An exposed phenylalanine stands out from a helix of the target, a two-component system response regulator from an unclassified Bradyrhizobium (the sequence may cover only one domain). Valines and leucines extend the hydrophobic surface around it, and charged residues lie along the edges.

Target sequence: MPLVFVVDDDTDVIVSLRFLLETEGFSVRTFRSADSLLNAITMDGADCLMIDHRMPGMRGVDLAGLLRERDIDTPIILIAGHPDTSIPAKAAAAGIRHVLVKPACRGRLSGHIWDAISSDSRAFAR

Starting design, a 70-residue minibinder: PSKFKKLLKEFAKILKKIRKRPGNGKSEVSKEFLKDAGVALLERMEDENVDPSDVDPKELEEAKKFVEEQ

Here is the predicted structure of the unmutated complex.
Amino acid sequence: MPLVFVVDDDTDVIVSLRFLLETEGFSVRTFRSADSLLNAITMDGADCLMIDHRMPGMRGVDLAGLLRERDIDTPIILIAGHPDTSIPAKAAAAGIRHVLVKPACRGRLSGHIWDAISSDSRAFAR
Amino acid sequence: PSKFKKLLKEFAKILKKIRKRPGNGKSEVSKEFLKDAGVALLERMEDENVDPSDVDPKELEEAKKFVEEQ
Repeated sequence: MPLVFVVDDDTDVIVSLRFLLETEGFSVRTFRSADSLLNAITMDGADCLMIDHRMPGMRGVDLAGLLRERDIDTPIILIAGHPDTSIPAKAAAAGIRHVLVKPACRGRLSGHIWDAISSDSRAFAR
Repeated sequence: PSKFKKLLKEFAKILKKIRKRPGNGKSEVSKEFLKDAGVALLERMEDENVDPSDVDPKELEEAKKFVEEQ
């Protein structure tokens, strides 16, 4: 059962998203801050990270970049509330292949998670 | 399955909380995720042939209505 780490500072979003993912068969850990995510992913690891872009103090793309600088290669799905022309370039620089614009993109969220896990080039190293 | 009774109760609890915060963009994101969860939950109950008497009928009807209203 894949383990998904979710970071989002909005309590209602994180509760709804966790419930959705658990209902679809994922194991989920939730984090309300970049620092708590960084500690947990370093210690325990995860199969996929879902990162909200708009968080206080640090944008999701900047957190993704920090993870890559620390050699954490876990697949990342970035969740954005609105299109921002700068997000695709910064996401590509951080190796993010999946950007989901809220509300829902096409297809189920579980499909996007499985695609991220299976299509990640780092899967060959694991 | 008592797991579906628990899941429907949790669904109803989350829905009640989200409805207390109408009219902002963050609440719409939360509702969309909850709608997707409701669809997934109802599909699993159908696939596993869950007896409707094993769950709270008001909670089941509320979930069905919310999924269709979105």

The binder began with Leu7, Glu10, Phe11 and Ile14 of its first helix gathered around that phenylalanine, target Phe19. Its second helix laid Phe33 and Ala37 on the same target helix. All structures and binding outcomes here were computed, and none was measured.

## Trial 1: F11L/A37M

The paired mutations F11L/A37M were predicted to weaken binding greatly. Binder Phe11 had rested against target Phe19, and binder Ala37 against target Phe19 and Leu20, but the variant could not be placed reliably. Losing an aromatic ring or crowding a tight spot could each have been responsible. The starting design remained the running best.

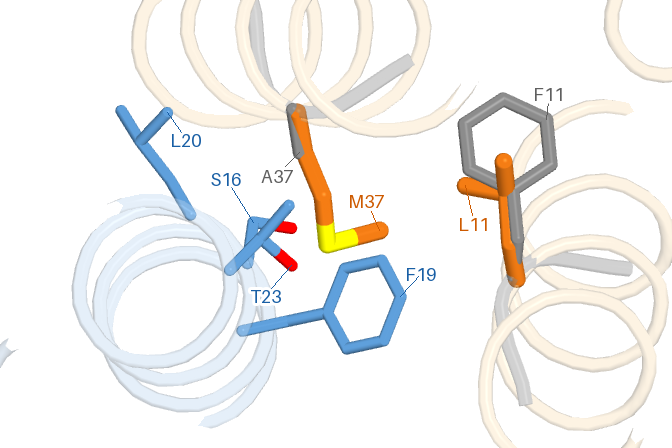
F11L/A37M overlaid on the earlier design's pose, with old side chains in gray, new ones in orange, and target Ser16, Phe19, Leu20 and Thr23 in blue. Here and below, any dashes link polar atoms that lie close in one sampled model; a bond that most other predictions lack is treated as absent in the text.

## Trial 2: E43D

E43D, in the second helix, left predicted binding about the same and was not kept. Binder Glu43 had formed a salt bridge with target Arg108, whereas the shorter aspartate made no lasting contact. That bridge therefore seemed to contribute little.

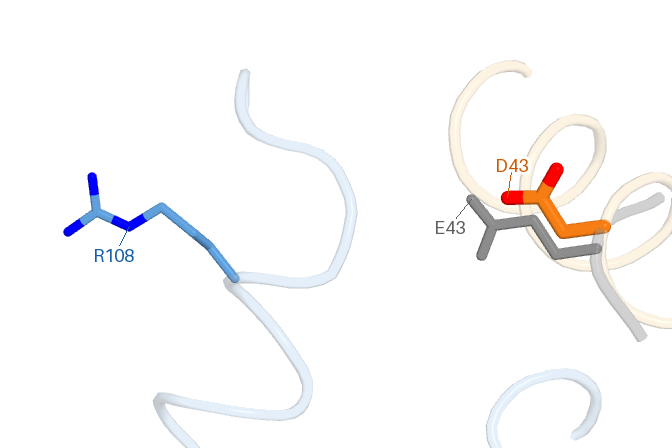
E43D beside target Arg108.

## Trial 3: E10D/F33R

With E10D/F33R, the design was expected to be a far weaker binder, and it was discarded. Binder Glu10 had touched target Phe19, while binder Phe33 had covered target Val13, Ser16, Leu17 and Leu20. No dependable pose emerged afterward. A charge on that largely hydrophobic patch was a plausible cause, although the mutations were not separated.

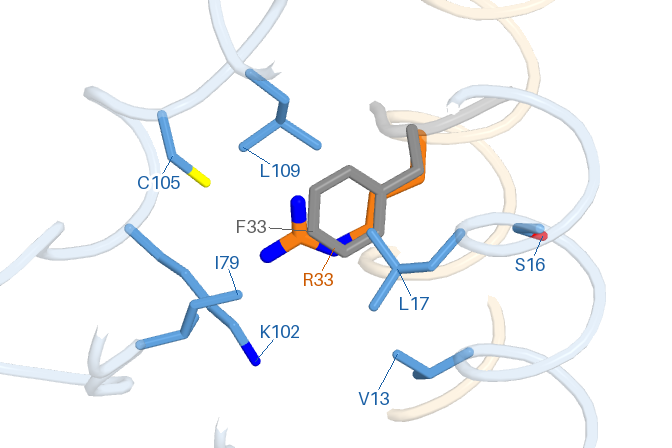
F33R among target residues including Val13, Leu17, Ile79 and Lys102.

## Trial 4: V39Y

V39Y made no appreciable difference to predicted binding, so the running best stood. Neither valine nor the larger tyrosine kept steady contact with the target from this second-helix position.

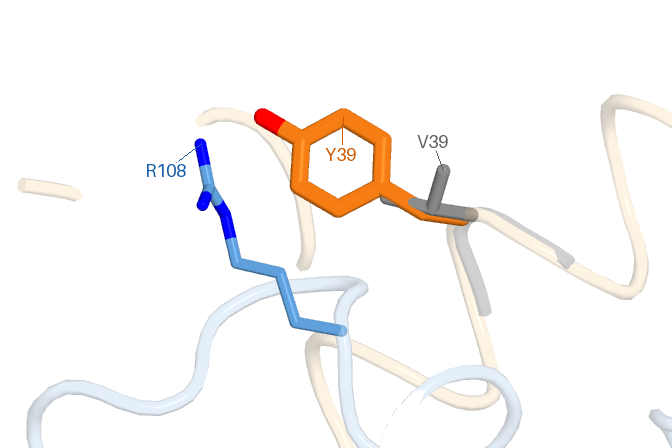
V39Y shown with target Arg108.

## Trial 5: I18F/R44I

The I18F/R44I variant was expected to bind about as well as the running best and was not adopted. In the binder's first helix, Phe18 lay against target Asp12 as isoleucine had. In the second, Ile44 only grazed target Thr23, losing arginine's hydrogen bond to its backbone. Elsewhere, binder Leu34 gained contact with target Ser16, binder Ser30 lost its backbone hydrogen bond to that serine, and binder Val29 left target Val13. These changes may have been minor or offset one another.

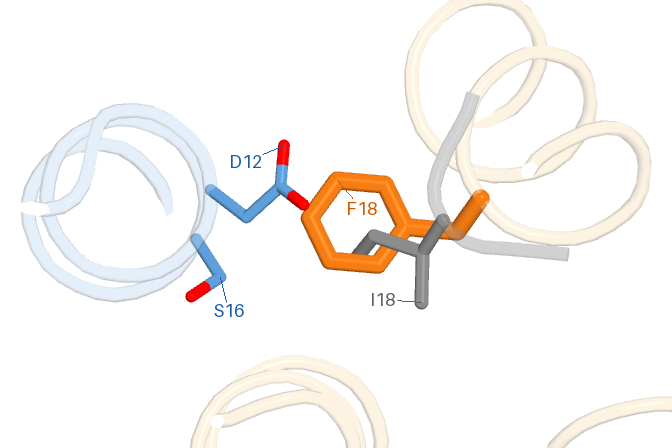
I18F with target Asp12 and Ser16.

## Trial 6: F33L

F33L was predicted to weaken binding and was set aside. Leucine still reached target Ser16 and Leu17 but gave up Val13 and Leu20, while binder Arg44 picked up packing against target Thr23. Hydrophobicity alone was apparently insufficient, since the smaller side chain spanned less of the patch than the ring.

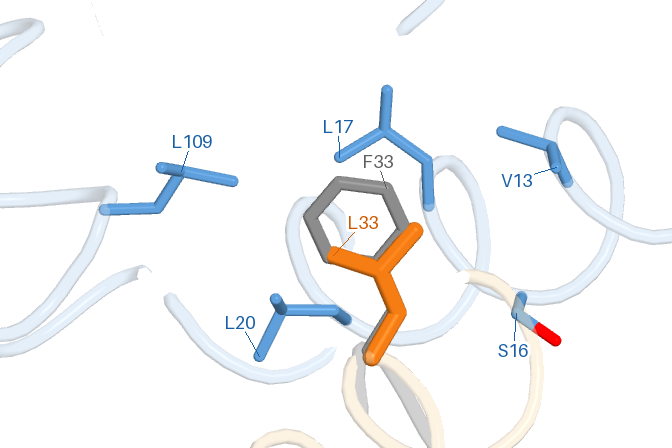
F33L with target Val13, Ser16, Leu17, Leu20 and Leu109.

## Trial 7: F33Y

After F33Y, predicted binding was essentially unchanged. Tyrosine preserved the contacts with target Val13, Ser16, Leu17 and Leu20 and added Cys105, while binder Ile18 slipped off target Asp12. The shared aromatic ring probably explained the tolerance. The running best kept phenylalanine.

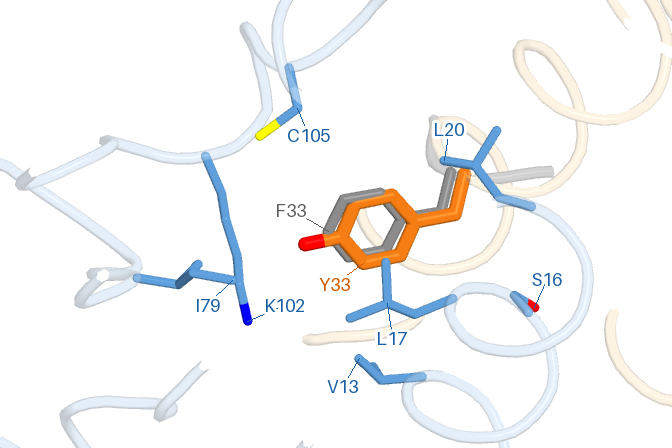
F33Y among target residues including Val13, Leu17, Leu20 and Cys105.

## Trial 8: I14V

The I14V variant was expected to be a much weaker binder and was dropped. Binder Ile14 had touched both Val15 and Phe19 of the target, but valine reached only Val15. A new salt bridge from binder Glu10 to target Arg18 did not compensate. So large a cost for one carbon suggested that close packing around target Phe19 mattered greatly.

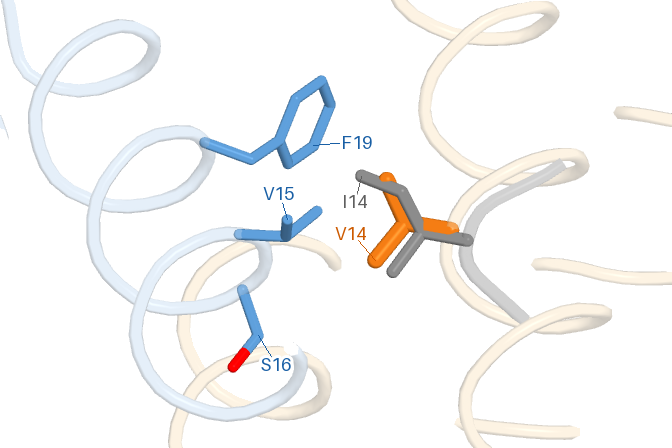
I14V with target Val15, Ser16 and Phe19.

## Trial 9: V29K

V29K, early in the second helix, was predicted neither to strengthen nor to weaken binding, and was not retained. Valine had touched target Val13 and Lys102. Lysine kept the Val13 contact and formed salt bridges with target Asp8 and Asp52, while binder Ile18 lost touch with target Asp12. Lost packing and the cost of stripping water from the charges may have cancelled any gain.

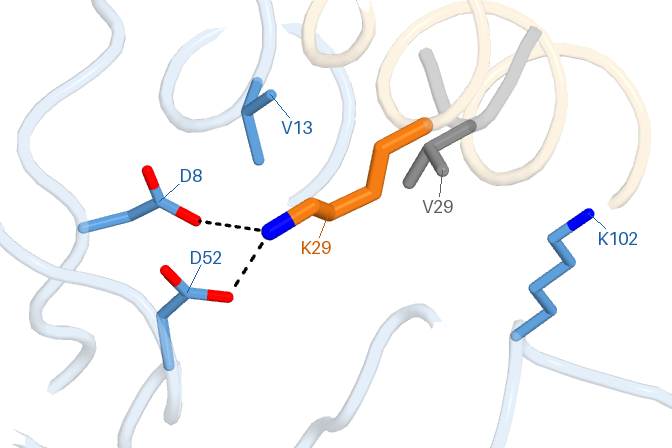
V29K with target Asp8, Val13, Asp52 and Lys102.

## Trial 10: F33M

F33M was predicted to weaken binding sharply, leaving the running best in place. Without the ring that had covered target Val13, Ser16, Leu17 and Leu20, the binder had no trustworthy placement. There were no new contacts to interpret, but flexible methionine was presumably a poor substitute for a broad, rigid surface.

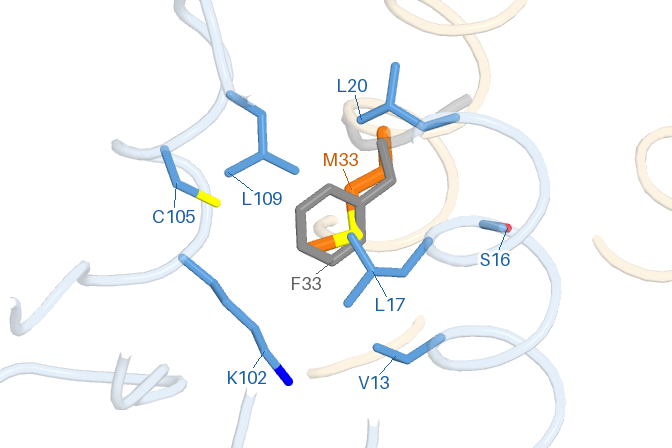
F33M among target residues including Val13, Ser16, Leu17 and Leu20.

## Trial 11: E10M/F33L

A far weaker binder was expected from E10M/F33L, which was not kept. Binder Met10 touched target Phe19 as glutamate had, binder Leu33 again reached only target Ser16 and Leu17, and binder Ile18 lost target Asp12. The drop exceeded that of F33L alone, hinting that E10M added a cost in this setting, though its own contacts did not show why.

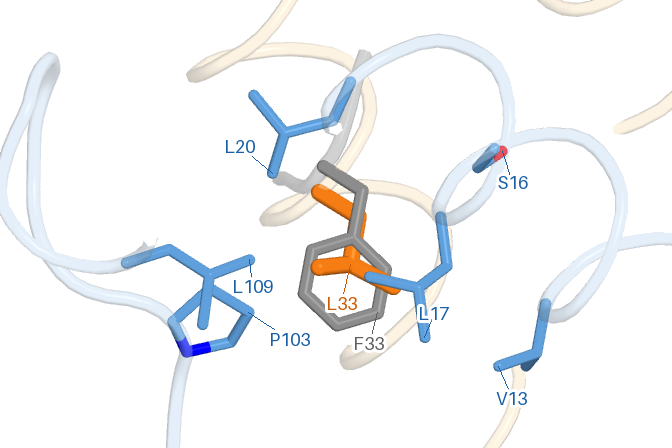
F33L with target residues including Val13, Leu17, Leu20 and Pro103.

## Trial 12: F11V/R21I

Together, F11V/R21I were predicted to weaken binding severely and were discarded. They removed the binder's Phe11 ring from target Phe19, along with the salt bridge and packing between its loop residue Arg21 and target Asp12. The resulting pose was too uncertain to read. Both variants lacking Phe11 fared badly, but each carried another mutation.

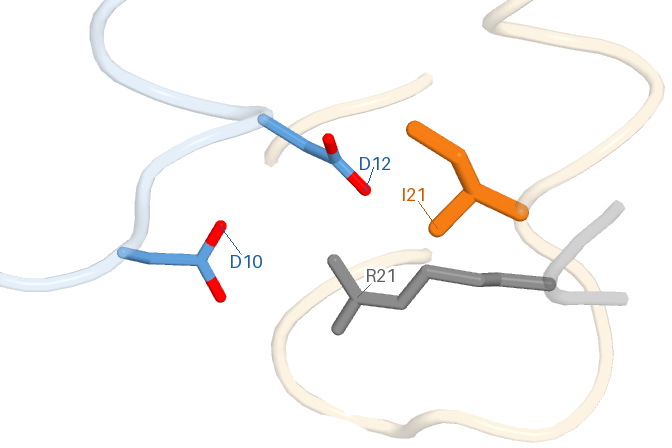
R21I overlaid on the earlier design's pose, with target Asp10 and Asp12.

## Trial 13: E10D/D36N

E10D/D36N was expected to give a weaker binder, so the starting design was still the running best. Binder Asp10 kept the contact with target Phe19, and binder Asn36 the one with target Leu20. The losses came elsewhere, as binder Val29 left target Lys102 and binder Glu32 left target Pro103. The second helix may have shifted, but neither mutation could be singled out.

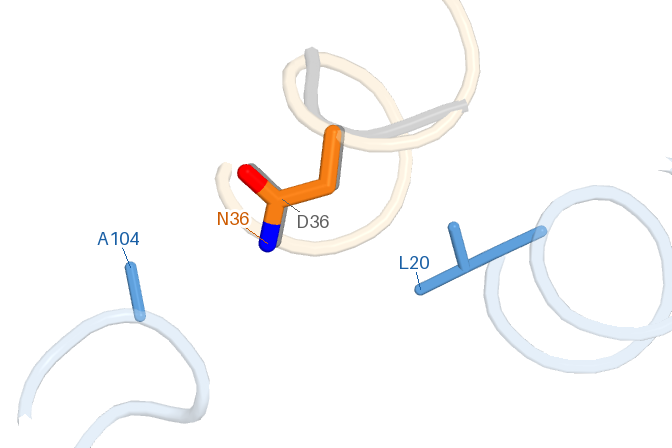
D36N with target Leu20 and Ala104.

## Trial 14: L7R

L7R, in the first helix, was predicted to strengthen binding, and the variant became the running best. Leucine had simply leaned on target Phe19. Arginine preserved that packing, hydrogen-bonded to the Phe19 backbone and to target Thr23, and formed a salt bridge with target Glu22. Binder Ala40 and Leu41 also settled against target Thr23 and Phe19, respectively. Arginine seemed suited to this boundary, offering a hydrocarbon stem to the ring and a charged tip to the polar rim.

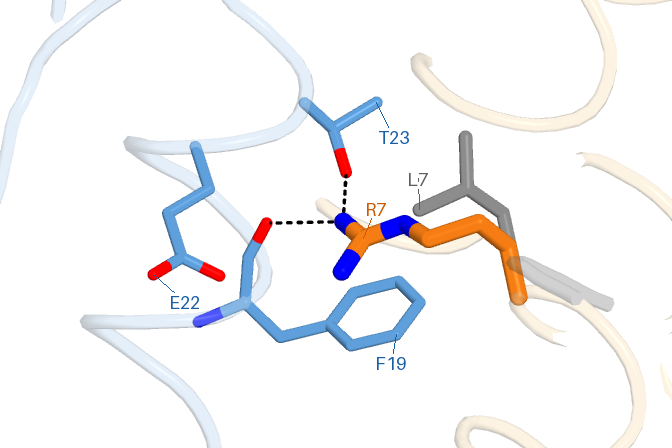
L7R with target Phe19, Glu22 and Thr23.

## Trial 15: V29L/E32S

Adding V29L/E32S gave a design expected to be a stronger binder, and both mutations joined L7R in the running best. In the L7R design, binder Val29 had touched only target Val13, and binder Glu32 had lain against target Lys102. Binder Leu29 now reached target Val13, Ile79 and Lys102, while Ser32 hydrogen-bonded to that lysine. The same lysine gained packing from binder Phe33 and a salt bridge from binder Asp36, and binder Lys26 came against target Arg54. Leucine may have filled space while serine made room, but their contributions were not isolated.

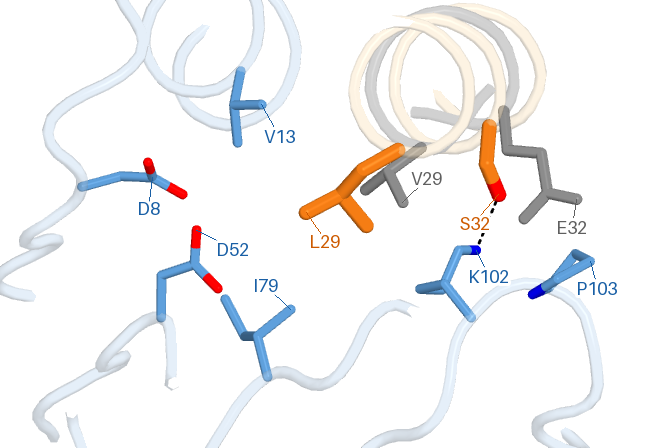
V29L/E32S with target Asp8, Val13, Asp52, Ile79, Lys102 and Pro103.

## Trial 16: L29F

L29F was predicted to weaken binding relative to the new running best, so leucine stayed. The ring kept target Ile79 and Lys102 and reached Ala80 and Gly81, but abandoned Val13. Binder Lys26 also lost its packing against target Arg54. Phenylalanine was probably too bulky to sit where leucine had.

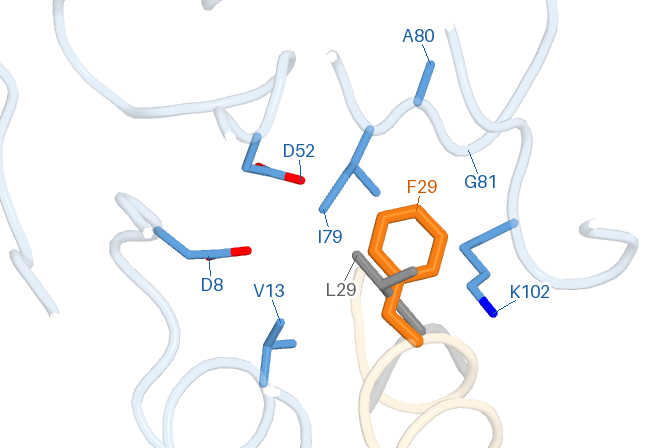
L29F among target residues including Val13, Ile79, Ala80, Gly81 and Lys102.

## The overall best design

The best design carried L7R/V29L/E32S. It was expected to be a far stronger binder than the starting design, and its interface was modelled with confidence.

Final sequence: PSKFKKRLKEFAKILKKIRKRPGNGKSELSKSFLKDAGVALLERMEDENVDPSDVDPKELEEAKKFVEEQ

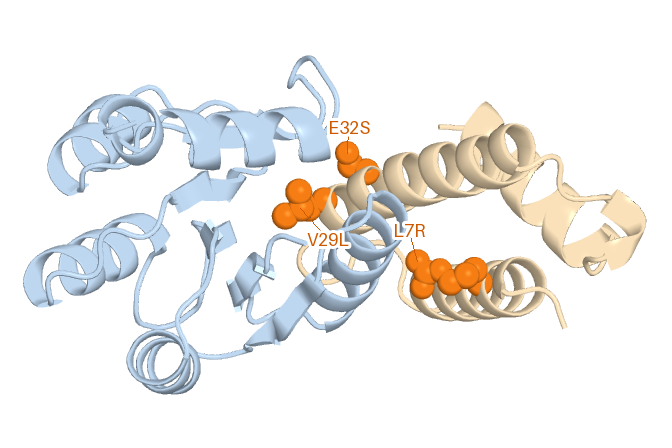
The whole final complex, with the target in pale blue, the binder in pale orange and the L7R/V29L/E32S side chains as orange spheres.

## What the target wants

The predictions favored close packing around target Phe19, with isoleucine at binder position 14 and arginine at 7, which also reached target Glu22 and Thr23. Binder Phe11 and the small Ala37 looked worth preserving, although that evidence came only from paired mutations. Binder position 33 did best with an aromatic ring, phenylalanine or tyrosine, over target Val13, Ser16 and Leu17. Near target Lys102, the favored combination was binder Leu29 with Ser32, accompanied by a salt bridge from Asp36. Binder Lys26 paired with target Asp8, Asp9 and Asp52 in the final model, but was never mutated.

The predictions argued against shortening binder Ile14 to valine, placing a non-aromatic residue at 33, or enlarging Leu29 to phenylalanine. Salt bridges alone were a poor guide, since neither gaining them at binder position 29 nor losing one at 43 appreciably moved predicted binding. The favored designs added polar contacts while keeping or extending the hydrophobic packing.